Minibinder against bacterial ribosomal protein bS18-alanine N-acetyltransferase

The target is [Ribosomal protein bS18]-alanine N-acetyltransferase from Bacteria, an enzyme that acetylates the N-terminal alanine of ribosomal protein bS18. The sequence used may be one domain of it.

Target sequence: MAEKPPARIRKFVVGDINKILEIEEQAFPKTPYTKETFLNYANRLPDTFIIVESGKDIIGYIIFDMSGHVHSTAVKTGYRKKGFGKKLFKHALMCVEKKLWLEVRSKNRAAIEFYKRMGMKIISTIPGYYGNDDALILVLNHKK

The site combines several kinds of surface. Target strands supply His71, Lys99, Trp101, Glu103, Ile123, Ile126 and Val139. Loops add Leu45, Asp65, Ser67, His69, Pro127, Tyr129 and Tyr130, and a helix brings Asn40, Tyr41 and Arg44. Greasy, aromatic and charged patches therefore lie side by side.

The binder is a small helical protein of 79 residues.

Starting design: DEEIERLREEMKEFLERYADDEDFREMFEALRGADTIEDLRRFLRDLIRMLFKYPPFDFPKLWNIIIDLLVAIEKIEEQ

The predicted pose of the binder on its target:
Amino acid sequence: MAEKPPARIRKFVVGDINKILEIEEQAFPKTPYTKETFLNYANRLPDTFIIVESGKDIIGYIIFDMSGHVHSTAVKTGYRKKGFGKKLFKHALMCVEKKLWLEVRSKNRAAIEFYKRMGMKIISTIPGYYGNDDALILVLNHKK
Amino acid sequence: DEEIERLREEMKEFLERYADDEDFREMFEALRGADTIEDLRRFLRDLIRMLFKYPPFDFPKLWNIIIDLLVAIEKIEEQ
Repeated sequence: MAEKPPARIRKFVVGDINKILEIEEQAFPKTPYTKETFLNYANRLPDTFIIVESGKDIIGYIIFDMSGHVHSTAVKTGYRKKGFGKKLFKHALMCVEKKLWLEVRSKNRAAIEFYKRMGMKIISTIPGYYGNDDALILVLNHKK
Repeated sequence: DEEIERLREEMKEFLERYADDEDFREMFEALRGADTIEDLRRFLRDLIRMLFKYPPFDFPKLWNIIIDLLVAIEKIEEQ
């Protein structure tokens, strides 16, 4: 069996866009970000729009800012639980001073389980923030 | 706790800069009246709810103070 090339972390470039959109549509089939949304993130956050790749395959991405706010992240189906998400989150955590954090709908069980596997912990719940759904605040702290 | 007191002071200074705004003024006064850890946790939940009116990018420094306080409180309550 052929072994996959080692995972690599790098910044997004515009040539990646179609592969990012493929991942996005797979991960968020009802509400995928558009091409324009990703390109706006690349323009506003060029240093913190990060991809993980193996050979020619783009496996996942994370978009965050220097306050530690994670705006979006996804890993290609079939590559989950194989450490690619952890590589993305570890890289992002090393870029920021203290922590990564995000908000998520309490009913989005798949995303919550993914974030917990990344080592994030639920630190607060805001009842009814999304109307009929709560907001959960999750944090991943630097471990010193 | 020294870290909580330092973070409370940072929070006070931030909120005071915006105290001409009624919402921020109310949060500033609420923080001054938060004497217990339970009061502080309730204060933070109210502040977070107020801030969801704004895009998160507008106040990144304040959000960092909020998250640091939540983490510090959680460490104390782990006992």

Its third and fourth helices, and the loop between them, make the contacts. Binder Ile48 and Phe52 lie against target Ile126 and Tyr129, Phe57 reaches Leu45, Asp65 and His71, and Trp63 and Ile67 cover Trp101. Binder Asp68 forms salt bridges with target Lys98 and Lys99.

Everything said here about structure or binding comes from computer prediction; nothing has been measured. Each mutant is compared with the reference, meaning the best design so far.

1. Predicted affinity class for arginine 49 to methionine (helix 3), isoleucine 67 to phenylalanine and glutamate 74 to valine (both helix 4): severely compromised. The reference is kept. In it, the Arg49 side chain hydrogen-bonds to the backbone of target Pro127, Ile67 covers Lys99, Trp101 and Val139, and Glu74 only grazes Ile123. The model cannot place the three new side chains reliably, so the contacts do not show which replacement does the harm.

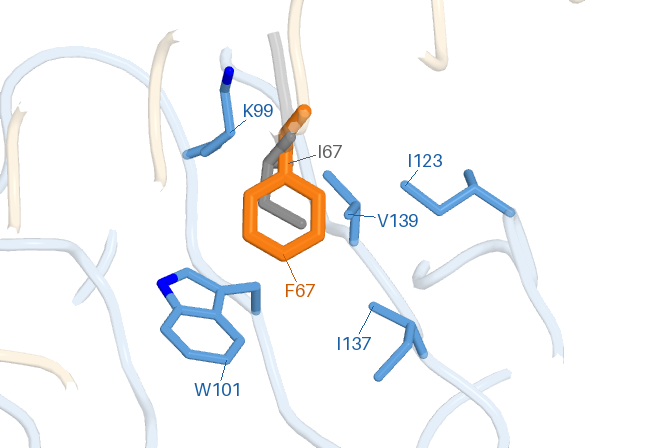
Close-up of isoleucine 67 to phenylalanine near target Lys99, Trp101 and Val139, with the old side chain gray, the new one orange and the target's residues blue. Here and below, any dashes link polar atoms that lie close in one sampled model; the text follows the consensus of the predictions, so the two can differ.

2. According to the prediction, the mutant with phenylalanine 57 to tyrosine (loop), tryptophan 63 to arginine and lysine 75 to glutamate (both helix 4) binds the target far better than the reference. All three replacements are carried forward. Residue 57 leaves Leu45, Asp65 and His71 for target Tyr41 and Arg44, while residue 63 stays on Trp101. Tyrosine keeps the aromatic ring and adds a polar group, which may suit its new neighbors. Residue 75 has no lasting contact before or after, and the shares of the three cannot be separated.

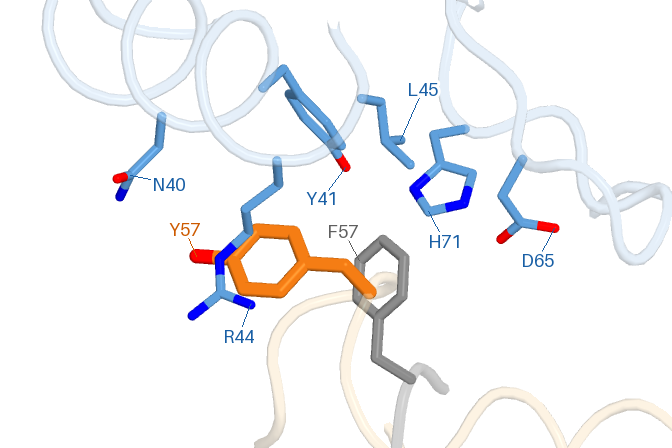
Close-up of phenylalanine 57 to tyrosine, with target Tyr41, Arg44, Leu45, Asp65 and His71.

3. Introduced into the binder, proline 56 to histidine (loop), arginine 63 to glycine and isoleucine 67 to methionine (both helix 4) give a predicted affinity that is severely compromised. The reference stands. Pro56 had rested on target His71, but His56 finds no stable partner. Gly63 hardly meets Trp101, probably because glycine has no side chain to cover it. Met67 keeps Lys99 and Trp101 and adds Ile137, yet this does not rescue the set.

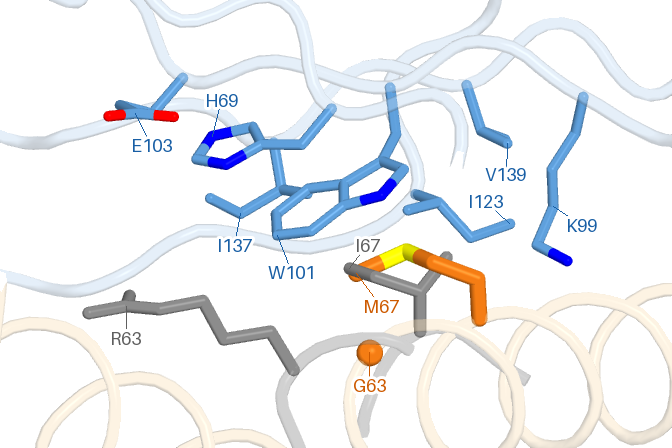
Close-up of isoleucine 67 to methionine and arginine 63 to glycine, around target Lys99, Trp101 and Ile137.

4. It is arginine 45 to lysine (helix 3) with arginine 63 to tyrosine, asparagine 64 to aspartate and isoleucine 67 to alanine (all helix 4) that is being evaluated, and the resulting binder is predicted to be a much looser binder of the target than the reference, which remains in place. Lys45 trades contact with Ile126 for a side-chain hydrogen bond to the backbone of Thr125. Tyr63 covers His69 as well as Trp101, and Asp64 gains a salt bridge with Lys99. Ala67 keeps Trp101 but loses Lys99, perhaps because it is so small. The set does not isolate a cause.

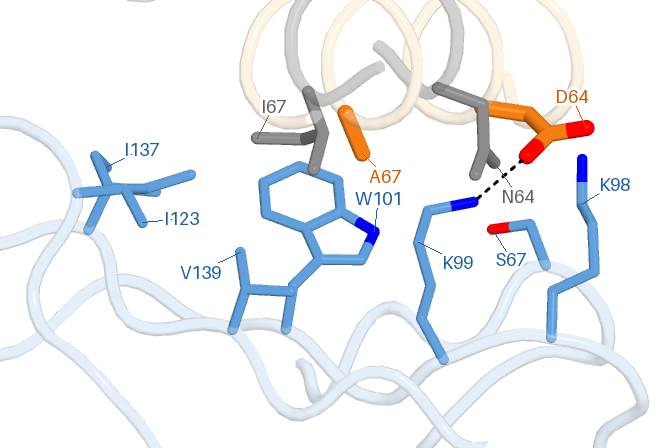
Close-up of isoleucine 67 to alanine and asparagine 64 to aspartate, with target Ser67, Lys99 and Trp101.

5. Proline 60 to isoleucine, at the start of helix 4, leaves the binder a stronger binder by prediction, and it joins the reference. Pro60 only skims target Ser67, whereas Ile60 settles against Asp65. As the only replacement, it can take the credit; the larger side chain probably covers more of the target here.

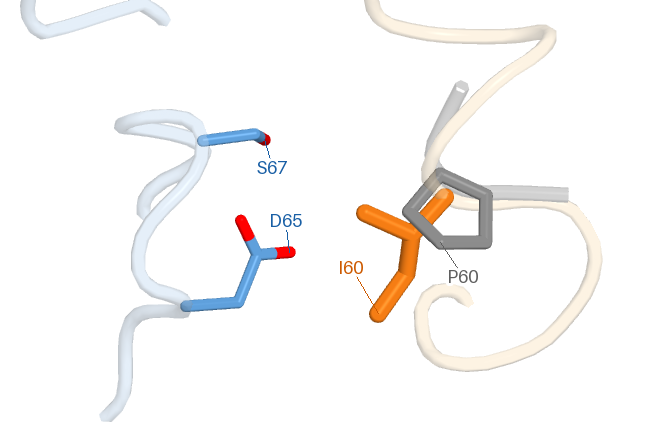
Close-up of proline 60 to isoleucine, with target Asp65 and Ser67.

6. The predicted binding outcome for phenylalanine 52 to arginine (helix 3), proline 56 to alanine (loop) and valine 71 to glutamate (helix 4), with the reference as the point of comparison, is roughly a wash. None is adopted. Arg52 stays on Tyr129 and adds a side-chain hydrogen bond to its backbone, and Ala56 still touches His71. Glu71 keeps Val139 and gains a salt bridge with Lys99 and a hydrogen bond to Asn141. Meanwhile the unchanged Asn64 loses Ser67 and Lys99, which may offset the new polar contacts.

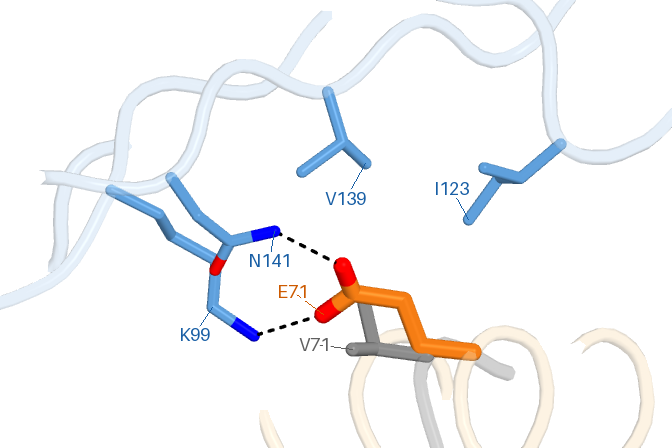
Close-up of valine 71 to glutamate, with target Lys99, Val139 and Asn141.

7. Predicted affinity class for arginine 45 to lysine (helix 3), tested alone: essentially unaltered. The reference does not change. Lys45 still lies on target Ile126 and adds a side-chain hydrogen bond to the backbone of Thr125, while binder Leu70 loses Ser124. Both side chains are long and positively charged, which probably explains the small effect.

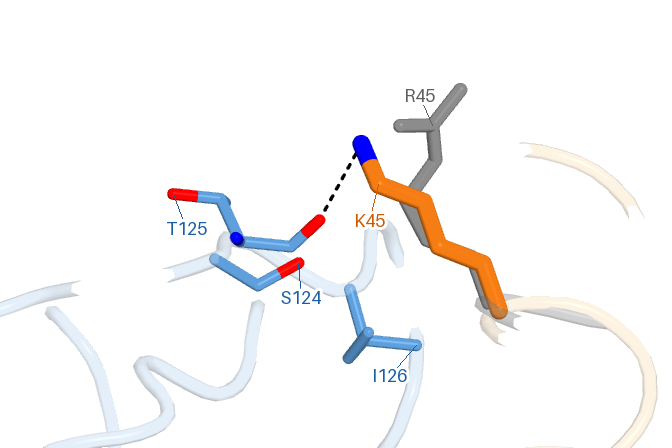
Close-up of arginine 45 to lysine, with target Ser124, Thr125 and Ile126.

8. According to the prediction, the mutant with arginine 17 to lysine (helix 1), arginine 41 to lysine (helix 3) and proline 56 to alanine (loop) binds the target about as well as the reference, which is retained. Residue 17 has no steady contact either way, and residue 41 gives up only a marginal touch on Ile123. Ala56 keeps His71, so even a small side chain seems enough there.

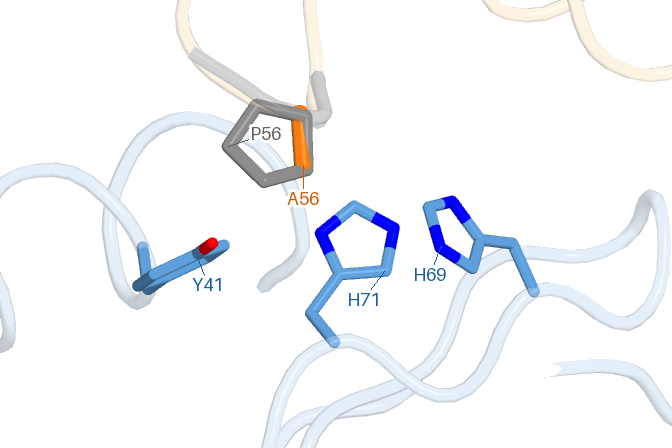
Close-up of proline 56 to alanine, with target Tyr41, His69 and His71.

9. Introduced into the binder, arginine 45 to valine (helix 3) gives a predicted affinity that is largely conserved. The reference stays. Val45 remains against target Ile126 although the positive charge is gone, so that charge seems to matter little at this position.

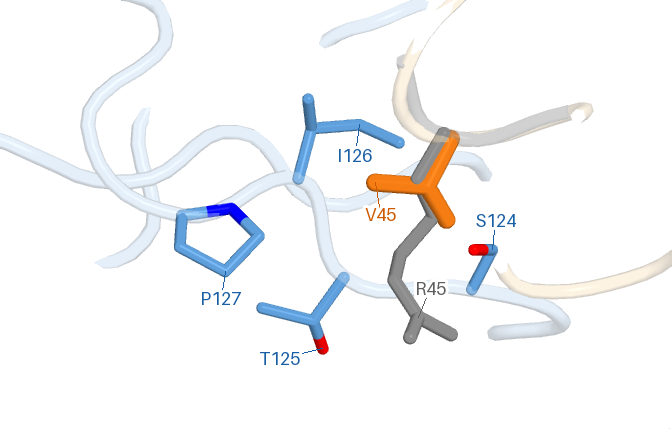
Close-up of arginine 45 to valine, with target Ser124, Thr125, Ile126 and Pro127.

10. It is isoleucine 48 to methionine and phenylalanine 52 to arginine (both helix 3) with isoleucine 67 to valine and glutamate 74 to histidine (both helix 4) that is being evaluated, and the resulting binder is predicted to be a tighter binder of the target than the reference. All four replacements are carried forward. Met48 exchanges Tyr129 for Glu103 and keeps Ile126. Arg52 hydrogen-bonds through its side chain to the backbone of Tyr129 and also reaches Tyr130. Val67 keeps Trp101 but drops Lys99. His74 lies on Ile123, which Glu74 barely met; losing a negative charge beside that greasy residue may help. The gain belongs to the set.

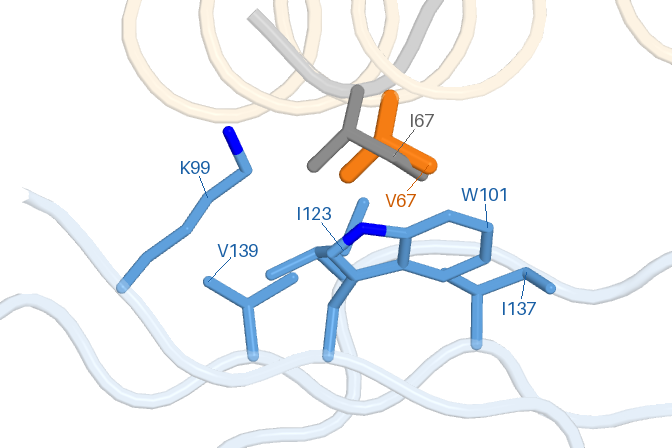
Close-up of isoleucine 67 to valine, with target Lys99, Trp101, Ile137 and Val139.

11. Glutamate 22 to proline (helix 2), asparagine 64 to serine, leucine 69 to methionine and valine 71 to glutamate (all helix 4) leave the binder about equally good by prediction. The reference is unchanged. Residues 22 and 69 have no steady target contact. Ser64 loses the hydrogen bond to Lys99 and most of its hold on Ser67, while Glu71 gains a salt bridge with Lys99 and a hydrogen bond to Asn141. One polar link to Lys99 may be standing in for the other.

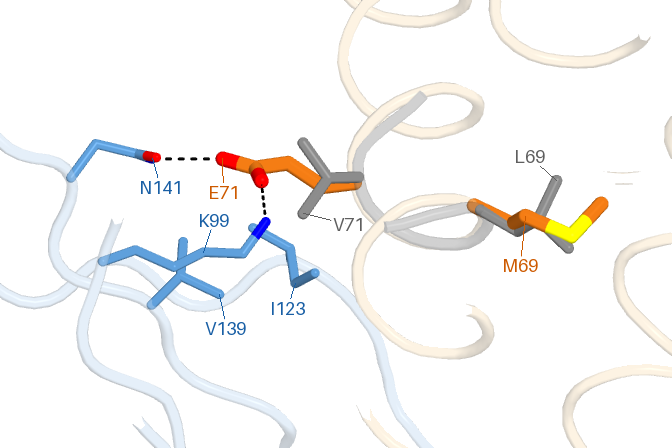
Close-up of valine 71 to glutamate and leucine 69 to methionine, with target Lys99, Ile123, Val139 and Asn141.

12. The predicted binding outcome for arginine 45 to lysine (helix 3), isoleucine 60 to valine, leucine 70 to phenylalanine and valine 71 to proline (all helix 4), with the reference as the point of comparison, is a large loss. None is kept. Lys45 holds the same contacts as Arg45. Val60 nearly loses Asp65, Phe70 adds Ile123 to Ser124, and Pro71 gives up Val139. Proline inside a helix tends to disturb it, so it is a plausible but unisolated cause.

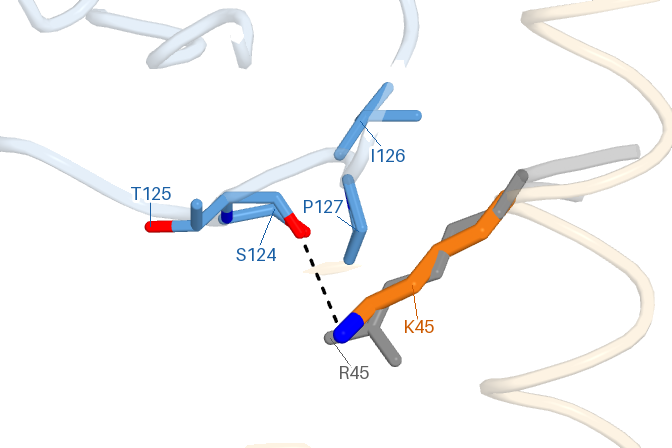
Close-up of arginine 45 to lysine, with target Ser124, Thr125, Ile126 and Pro127.

13. Predicted affinity class for tyrosine 57 to leucine (loop), arginine 63 to leucine, valine 67 to tryptophan and histidine 74 to isoleucine (all helix 4): severely compromised. The reference holds. There, Tyr57 meets target Tyr41 and Arg44, Arg63 and Val67 cover Trp101, and His74 touches Ile123. None of the new side chains has a dependable modeled position, so the contacts cannot apportion the loss.

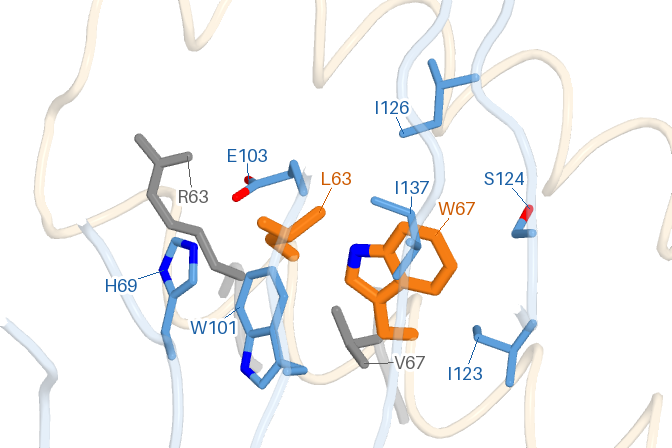
Close-up of valine 67 to tryptophan and arginine 63 to leucine, laid onto the reference's pose, near target His69, Trp101 and Ile123.

14. According to the prediction, the mutant with arginine 45 to lysine (helix 3) alone binds the target much as the reference does, and the reference is kept. The side chain retains its hydrogen bond to the backbone of Thr125 and its contact with Ile126. Binder Arg52 loses Tyr130, with little apparent cost. Equal charge and similar length probably make the two residues interchangeable.

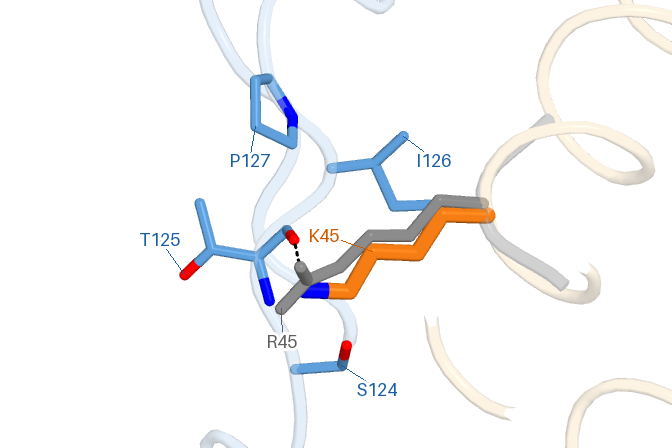
Close-up of arginine 45 to lysine in the updated reference, with target Thr125 and Ile126.

15. Introduced into the binder, glutamate 5 to methionine (helix 1), arginine 45 to lysine (helix 3) and isoleucine 65 to threonine (helix 4) give a predicted affinity that is broadly conserved. The reference remains. Lys45 repeats the contacts of Arg45, and residues 5 and 65 have no steady target contact in either form, which fits the small effect.

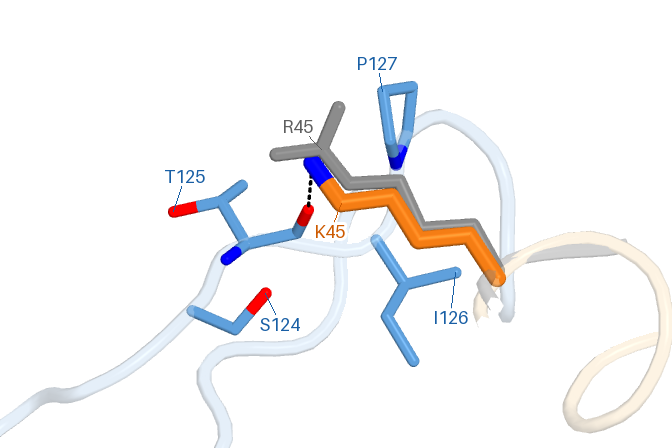
Close-up of arginine 45 to lysine, tested alongside changes at 5 and 65, with target Thr125 and Ile126.

16. It is proline 56 to alanine (loop) with asparagine 64 to serine and valine 71 to glutamate (both helix 4) that is being evaluated, and the resulting binder is predicted to be about as tight a binder of the target as the reference, which stays in place. Ala56 keeps His71. Ser64 loses its hydrogen bond to Lys99, while Glu71 forms a salt bridge with that same lysine, again a possible compensation.

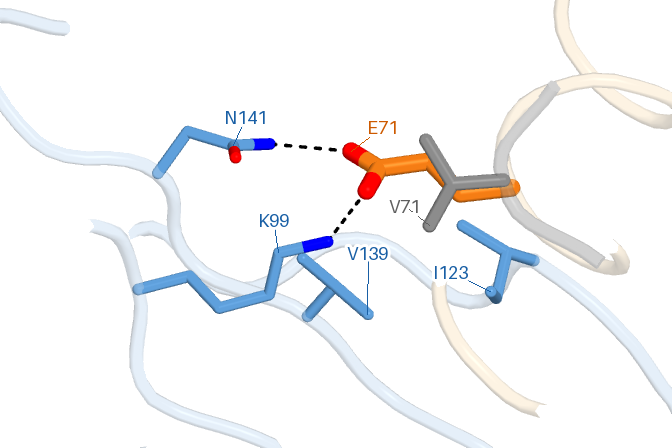
Close-up of valine 71 to glutamate, tested with changes at 56 and 64, near target Lys99, Ile123 and Asn141.

The overall best is the design set by mutant 10, predicted to bind far better than the starting design. It combines the replacements from mutants 2, 5 and 10.

Final design: DEEIERLREEMKEFLERYADDEDFREMFEALRGADTIEDLRRFLRDLMRMLRKYPPYDFIKLRNIIVDLLVAIHEIEEQ

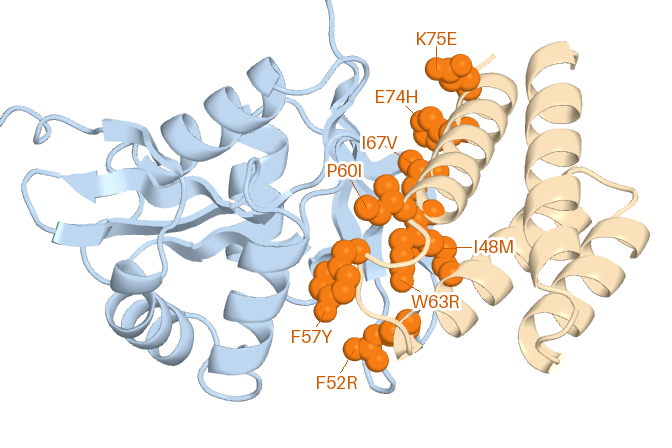
The whole final complex, with the target pale blue, the binder pale orange and the side chains that differ from the starting design shown as orange spheres.

What this target wants from a binder

The predictions favor a binder whose helices 3 and 4 cover the strand residues while the loop between them reaches Tyr41, Arg44 and His71. The clearest single lesson is at 60, where isoleucine against Asp65 is expected to beat proline.

At 67, facing Trp101, a mid-sized aliphatic residue looks best: isoleucine and valine appear in the successful designs, while alanine, methionine, phenylalanine and tryptophan appear only in sets that fare much worse. At 63, arginine over Trp101 is favored, with glycine, tyrosine and leucine all in losing sets. Tyrosine at 57 suits Tyr41 and Arg44, and leucine there is doubtful. Each of these readings rests on combined changes.

Methionine at 48, arginine at 52 and histidine at 74 came in together, so their separate worth is unknown; arginine 52 had appeared earlier without a gain. Arg49 and Asp68 are sensible to keep for their polar links to Pro127 and Lys99, though neither was tested alone.

Some positions are forgiving. Position 45 accepts arginine, lysine or valine against Ile126, and 56 accepts proline or alanine, though histidine there lost its contact. Serine at 64 and glutamate at 71 are tolerated together, provided something still answers Lys99. The changes to treat with most caution are proline at 71, oversized or undersized residues at 67, and the loss of side-chain cover over Trp101.